Client: The target is a nuclear transport factor 2 family protein from Actinomycetes.
Target sequence: MAETATEDTRQCARRYFEAWTTGDTATAGAALHPDFQFSAGDMQIDGRDAFLSAGAFPRDAVVTMVAEAYEGGVAFQMYDATLDGRTARIVEQLAVKDGLIVRSTFVTDMASFLALTGR
Starting nanobody, numbered sequentially along the chain: QVQLVESGGGLVQPGGSLRLSCAASGFTISTYPTGWFRQDPGKEREFVAALFPSGDAAAYADSVKGRFTISRDNAKNTLYLQMNNPKPEDTAVYYCARARDKDYNIFLLNFGYWGQGTQVTVSS

The two are predicted to dock like this:
């Protein structure tokens, strides 16, 4: 019942994480609802195709899951992104509806995240 | 040398429209993420809109979504902000900006080049 919705959410969110972290952008994109909304601070991108066109998925960083939690239609994935010995910790909140991700809220310490790029 | 020069600011009445321009030199505008920010005196710079190299991908602040449209003209190497139905709270200095790198992954986006700004005043 409620555990089934949680399990569906877990499977959807894990499929998404595994796809984008291994460079399978087609599978990652297919997990997103057409009306997908992305936010990071006060920046918002509306629409799956707009988000994918913005080059949404990181390159060259090693991404390691630190913790995850799933409840109903919501996933929280905490992961570390490491590049050139620098690490940023990210939490992504994903809202899942009918097997598709409809919203991602990206949370990180922006100073650490920007330092990750090395410019 | 990268330069961004804003123009088109001025006084506008609520419900009117105004188009800001940002002439870019030293790079091809279609190859970097570019955007608009704004700042009131004594406040932090606020994100308004960004346009990604694809030309179809744009991001907007909630406060301007549905009223402002970002676009570019590649032949003129110019970025635009169309401001429809402006409100008094849109009064600010508007800055054109370019990302530091062509790598426009949204997790790595960092705006590092800025224009001098153009004043927009929406009458109360």
The structures and the effects of each change are all computed, and none has been tested by experiment.

Client: Could leucine in place of Ala59, glutamate in place of Asp101 and tyrosine in place of Phe107 give the binder a tighter hold on the target?

Consultant: No, a looser hold is predicted, so the starting design stays the current lead. Position 59 is in the second binding loop, CDR2; 101 and 107 are in the third, CDR3. Leucine is bulkier than alanine, glutamate keeps aspartate's charge on a longer arm, and tyrosine adds a hydroxyl to phenylalanine's ring. The model cannot place the binder reliably on the target before or after, so no contacts explain the loss, and the three substitutions cannot be separated.

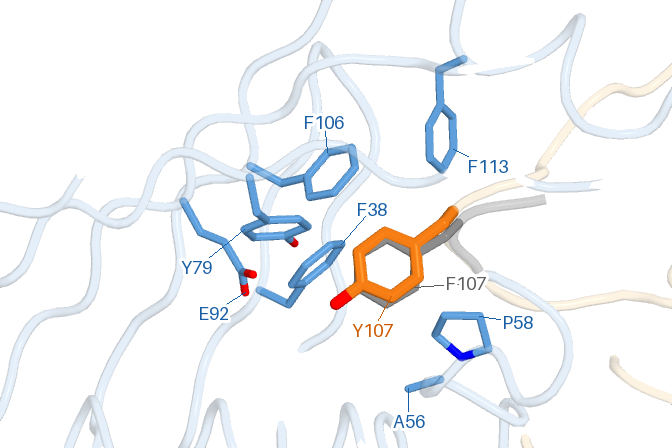
Close-up of tyrosine in place of Phe107, with the old side chain gray, the new one orange and the target's Phe38, Ala56, Pro58, Tyr79, Glu92, Phe106 and Phe113 blue. Only one of the repeated predictions is pictured each time, with dashes for its possible hydrogen bonds; only those that persist from model to model count as bonds in the text.

Client: Give me a call on glycine in place of Leu108, in CDR3: keep, cut, or indifferent?

Consultant: Indifferent; binding is predicted to be flat, and the current lead is unchanged. Glycine removes leucine's whole greasy side chain. The flat result hints that this side chain matters little here, but that is a tentative inference, since neither version has a dependable placement on the target.

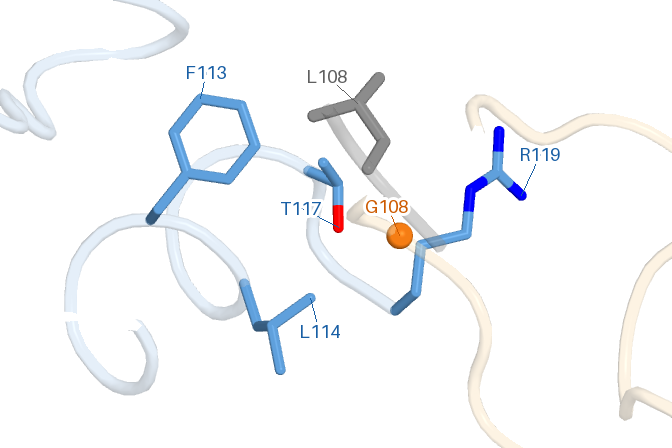
Close-up of glycine in place of Leu108, with the target's Phe113, Leu114, Thr117 and Arg119.

Client: Could you kindly advise me whether proline in place of Ala57, in CDR2, weakens or strengthens the grip of this binder on the target?

Consultant: It weakens the predicted grip, so Ala57 stays. Proline is bulkier than alanine and stiffens the chain, which a binding loop may not tolerate. With no trustworthy contacts for either version, the model does not show whether that is the cause.

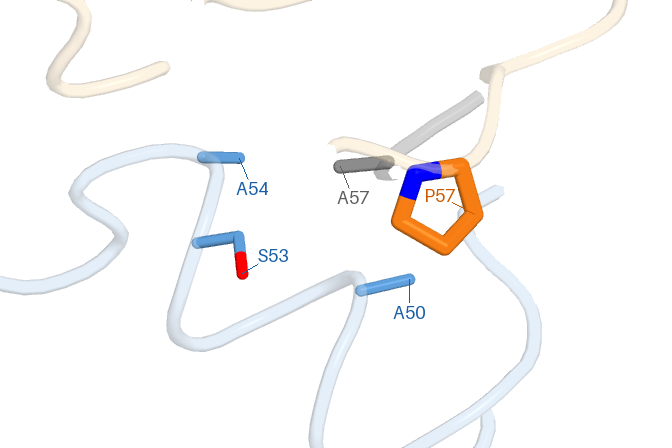
Close-up of proline in place of Ala57, with the target's Ala50, Ser53 and Ala54.

Client: Does phenylalanine in place of Asp103, in CDR3, reduce the binder's affinity for the target?

Consultant: Yes, the prediction is that it reduces it, and the current lead keeps Asp103. The substitution trades a small, negatively charged side chain for a large, uncharged aromatic one. The binding position remains uncertain in both versions, so the contacts cannot say which of those differences matters.

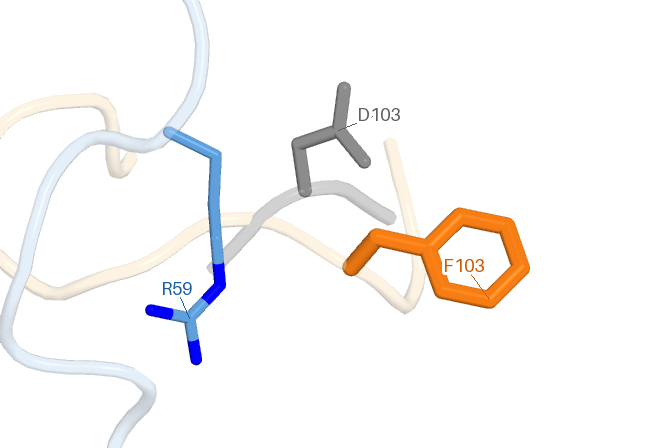
Close-up of phenylalanine in place of Asp103, with the target's Arg59.

Client: Could serine in place of both Ala57 and Ala58, with phenylalanine in place of Leu108, give a tighter hold?

Consultant: No, the predicted hold is looser, and the design is set aside. The serines make two CDR2 positions more polar, while phenylalanine puts a larger, aromatic group in CDR3. These come as a package, with no reliable contacts before or after, so the loss cannot be assigned to any one of them.

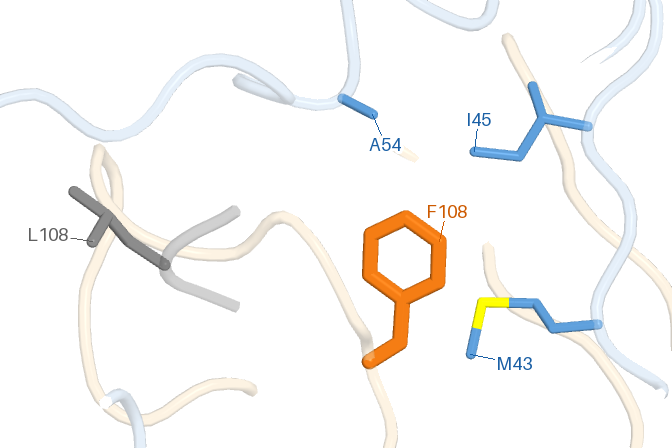
Close-up of phenylalanine in place of Leu108, the old binder laid onto the new pose, with the target's Met43, Ile45 and Ala54.

Client: Give me a call on three neighbors in CDR3, with tryptophan in place of Asp103, phenylalanine in place of Tyr104 and glutamine in place of Asn105: keep, cut, or indifferent?

Consultant: Indifferent; predicted binding is about the same, and the current lead stands. Tryptophan removes a charge and adds bulk, phenylalanine drops tyrosine's hydroxyl, and glutamine is a slightly longer relative of asparagine. Any gains and losses could be canceling out, and without a dependable placement the contacts do not tell.

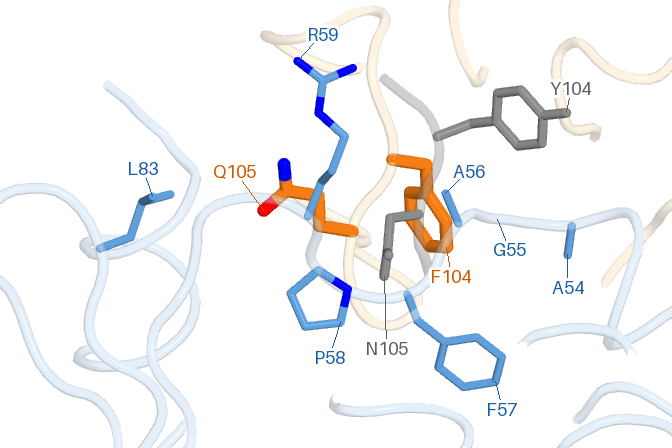
Close-up of phenylalanine in place of Tyr104 and glutamine in place of Asn105, with the target's Ala54, Gly55, Ala56, Phe57, Pro58, Arg59 and Leu83.

Client: Could you advise me whether methionine in place of Ala59, in CDR2, weakens or strengthens the grip?

Consultant: It weakens the grip, by prediction, and Ala59 is retained. Methionine is also hydrophobic but much longer, so a plausible inference is that this position has little room for bulk. The modelled placements are too uncertain to confirm it.

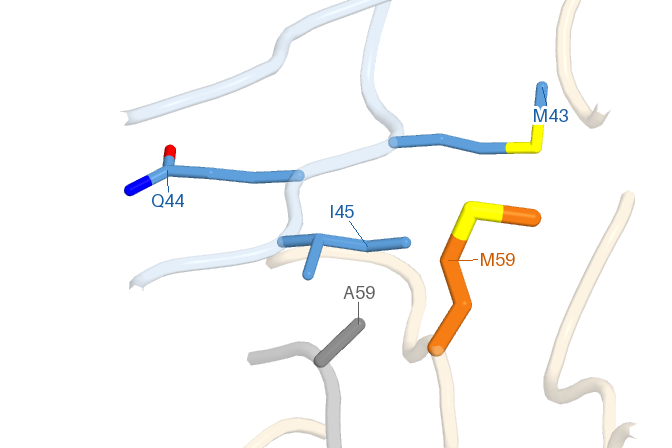
Close-up of methionine in place of Ala59, with the target's Met43, Gln44 and Ile45.

Client: Does serine in place of Tyr104, together with tryptophan in place of Phe107, both in CDR3, reduce the affinity?

Consultant: No, it is predicted to raise it, and by a large margin; this design becomes the current lead. The model now places the binder with confidence. Trp107 lies against the target's Phe57, Pro58, Ala81, Ile90, Phe106, Phe113 and Leu116, and its side chain hydrogen-bonds to the backbone of the target's Ala56. Ser104's side chain hydrogen-bonds to the backbone of the target's Ser53. Tryptophan probably suits this greasy surface because it is large and aromatic yet can still form a hydrogen bond, but this design alone does not divide the credit between the two substitutions.

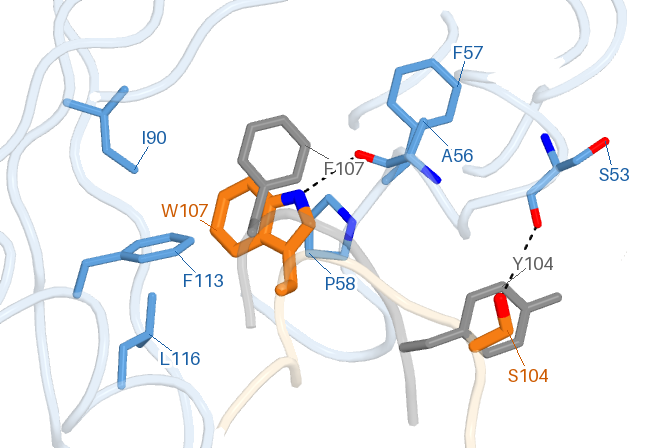
Close-up of tryptophan in place of Phe107 and serine in place of Tyr104, with the target's Ser53, Ala56, Phe57, Pro58, Ile90, Phe113 and Leu116.

Client: Could tyrosine in place of Ala59, tyrosine in place of Ile106 and phenylalanine in place of Trp107 give a tighter hold?

Consultant: No, a far looser hold is predicted, and the current lead is kept. In that lead, Ala59 touches the target's Met43 and Ile45. Ile106 sits against the target's Phe38, Ala54 and Ala56, and its backbone hydrogen-bonds with the backbone of the target's Ala54 and Gly55. Trp107 has the contacts just described. With all three replaced, the model no longer finds a reliable placement, so the damage cannot be shared out among them.

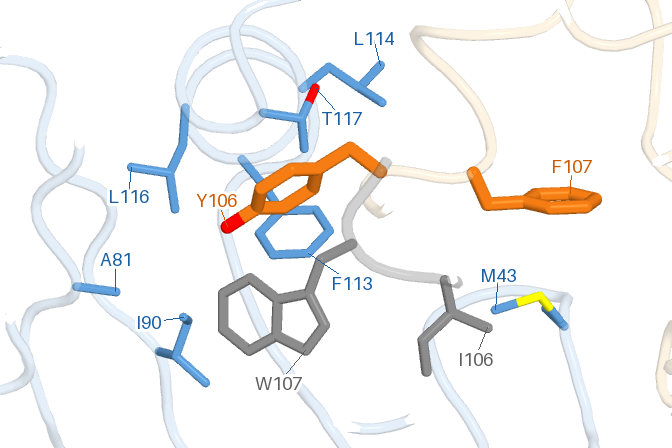
Close-up of phenylalanine in place of Trp107 and tyrosine in place of Ile106, the variant laid onto the earlier design's pose, with the target's Met43, Ala81, Ile90, Phe113, Leu114, Leu116 and Thr117.

Client: Give me a call on leucine in place of Ile106: keep, cut, or indifferent?

Consultant: Keep; binding is predicted to improve greatly, and the design becomes the current lead. The side chain trades the target's Phe38 and Ala56 for Ile45 and Phe51, stays against Ala54, and both backbone hydrogen bonds survive. Elsewhere, the binder's Leu108 loses touch with the target's Thr117. Leucine and isoleucine are equally large and greasy but branch differently, so the likely reason is a better fit in shape.

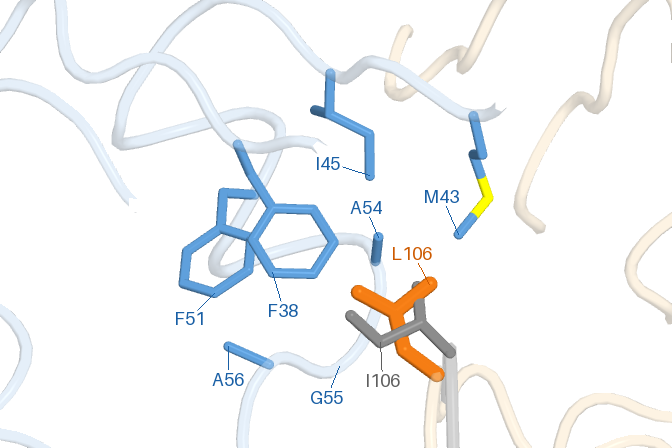
Close-up of leucine in place of Ile106, with the target's Phe38, Met43, Ile45, Phe51, Ala54, Gly55 and Ala56.

Client: Could you advise me whether methionine in place of Thr34, in CDR1, with lysine in place of Ser54 and asparagine in place of Gly55, both in CDR2, weakens or strengthens the grip?

Consultant: It strengthens the predicted grip, and the design is carried forward as the current lead. Position 34 has no lasting contact with the target before or after. Lys54 rests on the target's Ser53, as Ser54 does. The one new contact is a hydrogen bond from Asn55 to that same Ser53, which glycine, lacking a side chain, does not make. That bond may help, but the three substitutions are not tested apart.

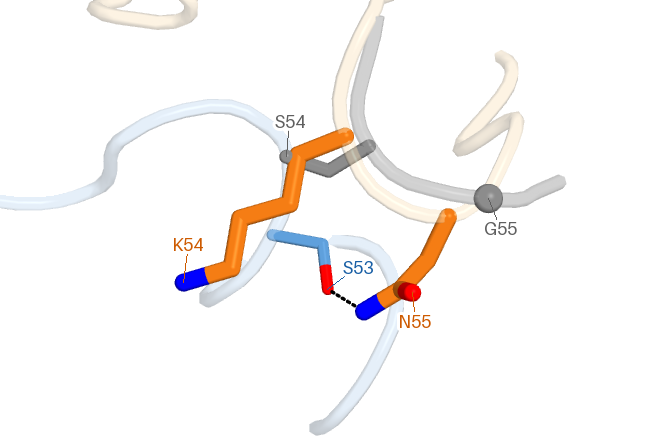
Close-up of lysine in place of Ser54 and asparagine in place of Gly55, with the target's Ser53.

Client: Does isoleucine in place of Leu106 reduce the affinity?

Consultant: Yes, it is predicted to reduce it, so Leu106 stays. The contacts do not explain why: isoleucine still meets the target's Ile45, Phe51 and Ala54, adds Phe38, and keeps the backbone hydrogen bonds to Ala54 and Gly55. Counting contacts is therefore not enough here; how well the side chain fits may matter more.

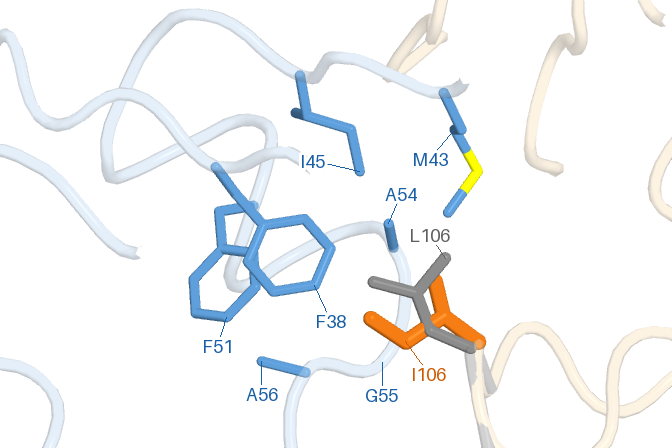
Close-up of isoleucine in place of Leu106, with the target's Phe38, Met43, Ile45, Phe51, Ala54, Gly55 and Ala56.

Client: Could asparagine in place of Asp103 give a tighter hold?

Consultant: No, the predicted hold stays similar, and the current lead is unchanged. Asp103 forms a salt bridge with the target's Arg59; uncharged asparagine cannot, and only grazes that arginine. The flat result suggests the salt bridge adds little to the predicted binding.

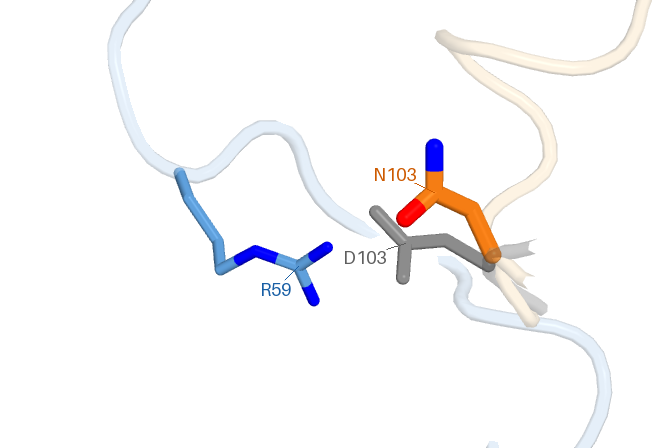
Close-up of asparagine in place of Asp103, with the target's Arg59.

Client: Give me a call on phenylalanine in place of Trp107, this time alone: keep, cut, or indifferent?

Consultant: Cut; binding is predicted to worsen greatly, and Trp107 remains. Phenylalanine loses the target's Trp20, Phe57, Ala81, Ile90 and Leu116, along with the side-chain hydrogen bond to the backbone of Ala56. It keeps Pro58, Phe106 and Phe113 and gains Phe38 and Ala56. Nearby, the backbone hydrogen bond between the binder's Asn105 and the target's Ala54 also disappears. The likely reason is that phenylalanine is smaller and has no polar group to make the lost bond.

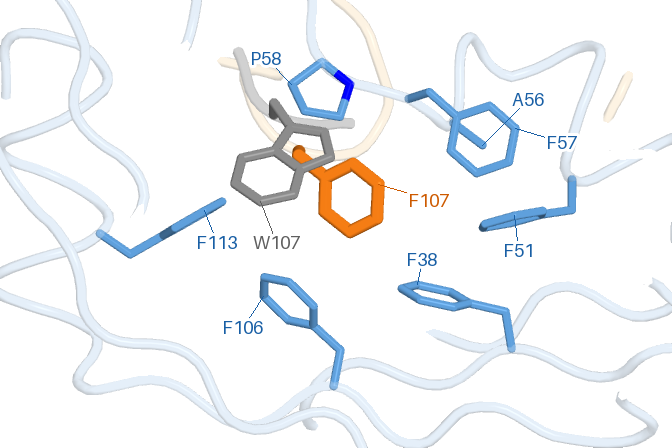
Close-up of phenylalanine in place of Trp107, with the target's Phe38, Phe51, Ala56, Phe57, Pro58, Phe106 and Phe113.

Client: Could you advise me whether asparagine in place of Ser104, with tryptophan in place of Leu106, weakens or strengthens the grip?

Consultant: It weakens the predicted grip, and the current lead stays. Asn104 gains a side-chain hydrogen bond to the backbone of the target's Ser53, which Ser104 only brushes in the current lead. Trp106 leaves the target's Ile45, Phe51 and Ala54 for Phe38, Ala40, Met43, Ala56, Phe106 and Phe113. Its backbone bond to Gly55 is lost, as is Asn105's to Ala54. Tryptophan may simply be too large for the place leucine fills, though the two substitutions are not separated.

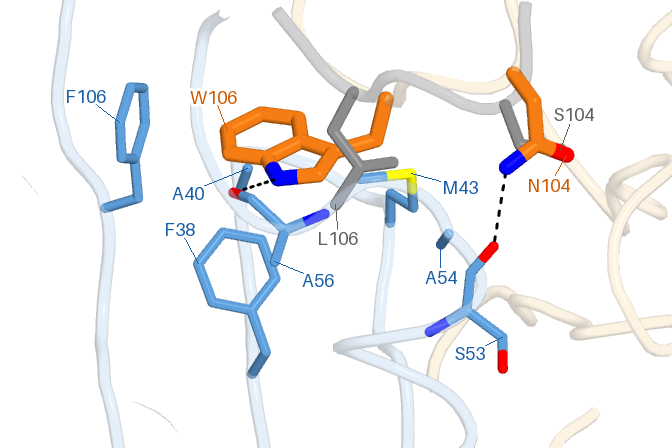
Close-up of tryptophan in place of Leu106 and asparagine in place of Ser104, with the target's Phe38, Ala40, Met43, Ser53, Ala54, Ala56 and Phe106.

Client: Does tryptophan in place of Arg100, with threonine in place of Leu106 and arginine in place of Trp107, reduce the affinity?

Consultant: Yes, a reduction is predicted, and the design is not adopted. Trp100 still touches the target's Arg119, as Arg100 does. Thr106 keeps its neighbors and adds Phe38, but loses the backbone bond to Ala54. Arg107 gains a salt bridge with the target's Glu92 and a hydrogen bond to Tyr16, and keeps the bond to the backbone of Ala56, yet gives up Phe57, Ala81, Ile90, Phe113 and Leu116. A charged side chain probably replaces tryptophan poorly on so greasy a surface, but the three substitutions come together.

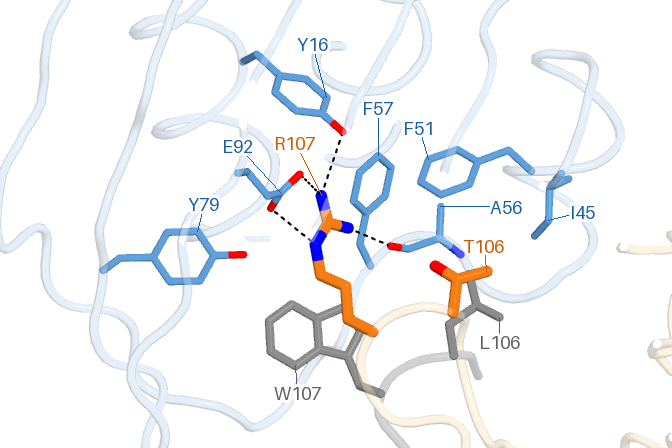
Close-up of arginine in place of Trp107 and threonine in place of Leu106, with the target's Tyr16, Ile45, Phe51, Ala56, Phe57, Tyr79 and Glu92.

Client: Which design is the overall best?

Consultant: The current lead, with Met34, Lys54, Asn55, Ser104, Leu106 and Trp107. It is predicted to bind far better than the starting design.
Final sequence: QVQLVESGGGLVQPGGSLRLSCAASGFTISTYPMGWFRQDPGKEREFVAALFPKNDAAAYADSVKGRFTISRDNAKNTLYLQMNNPKPEDTAVYYCARARDKDSNLWLLNFGYWGQGTQVTVSS

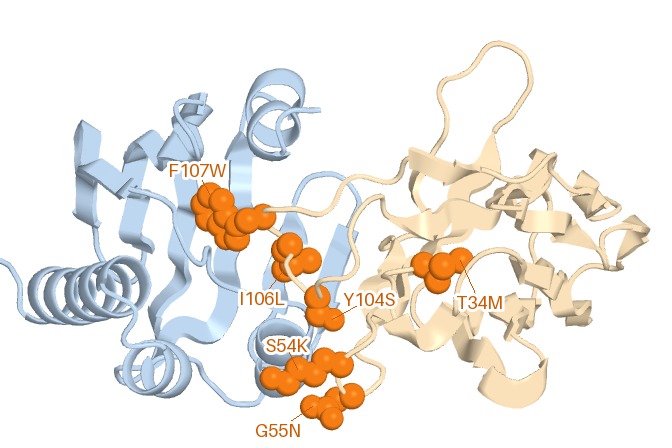
The whole final complex, with the target pale blue, the binder pale orange and the side chains that differ from the start shown as orange spheres.

Client: What does this target want from a binder?

Consultant: The predictions favor a CDR3 with two greasy anchors. Position 107 wants tryptophan, to cover the target's hydrophobic surface from Trp20 to Leu116 and bond to the backbone of Ala56. Phenylalanine alone costs a great deal there, and arginine fares worse in company. Position 106 wants leucine, against the target's Ile45, Phe51 and Ala54. Isoleucine alone is worse, and tyrosine, tryptophan and threonine appear only in combinations that lose.

In CDR2, the predictions favor small alanines at 57, near the target's Ala50 and Ser53, and at 59, near Met43 and Ile45. Proline at 57 and methionine at 59 each lose on their own. Asn55, bonding to the target's Ser53, looks useful, but it arrives with Met34 and Lys54, so its share is unknown. The value of Ser104 is equally unsettled.

Charge seems secondary where it is tested alone: Asp103 can become asparagine at no predicted cost, although phenylalanine there does worse. The salt bridges from the binder's Lys65 to the target's Asp46, and from Asp101 to Arg119, are reasonable to keep, but neither is tested by itself. Above all, avoid shrinking or charging position 107, adding bulk at 59, or judging a substitution by its number of contacts alone.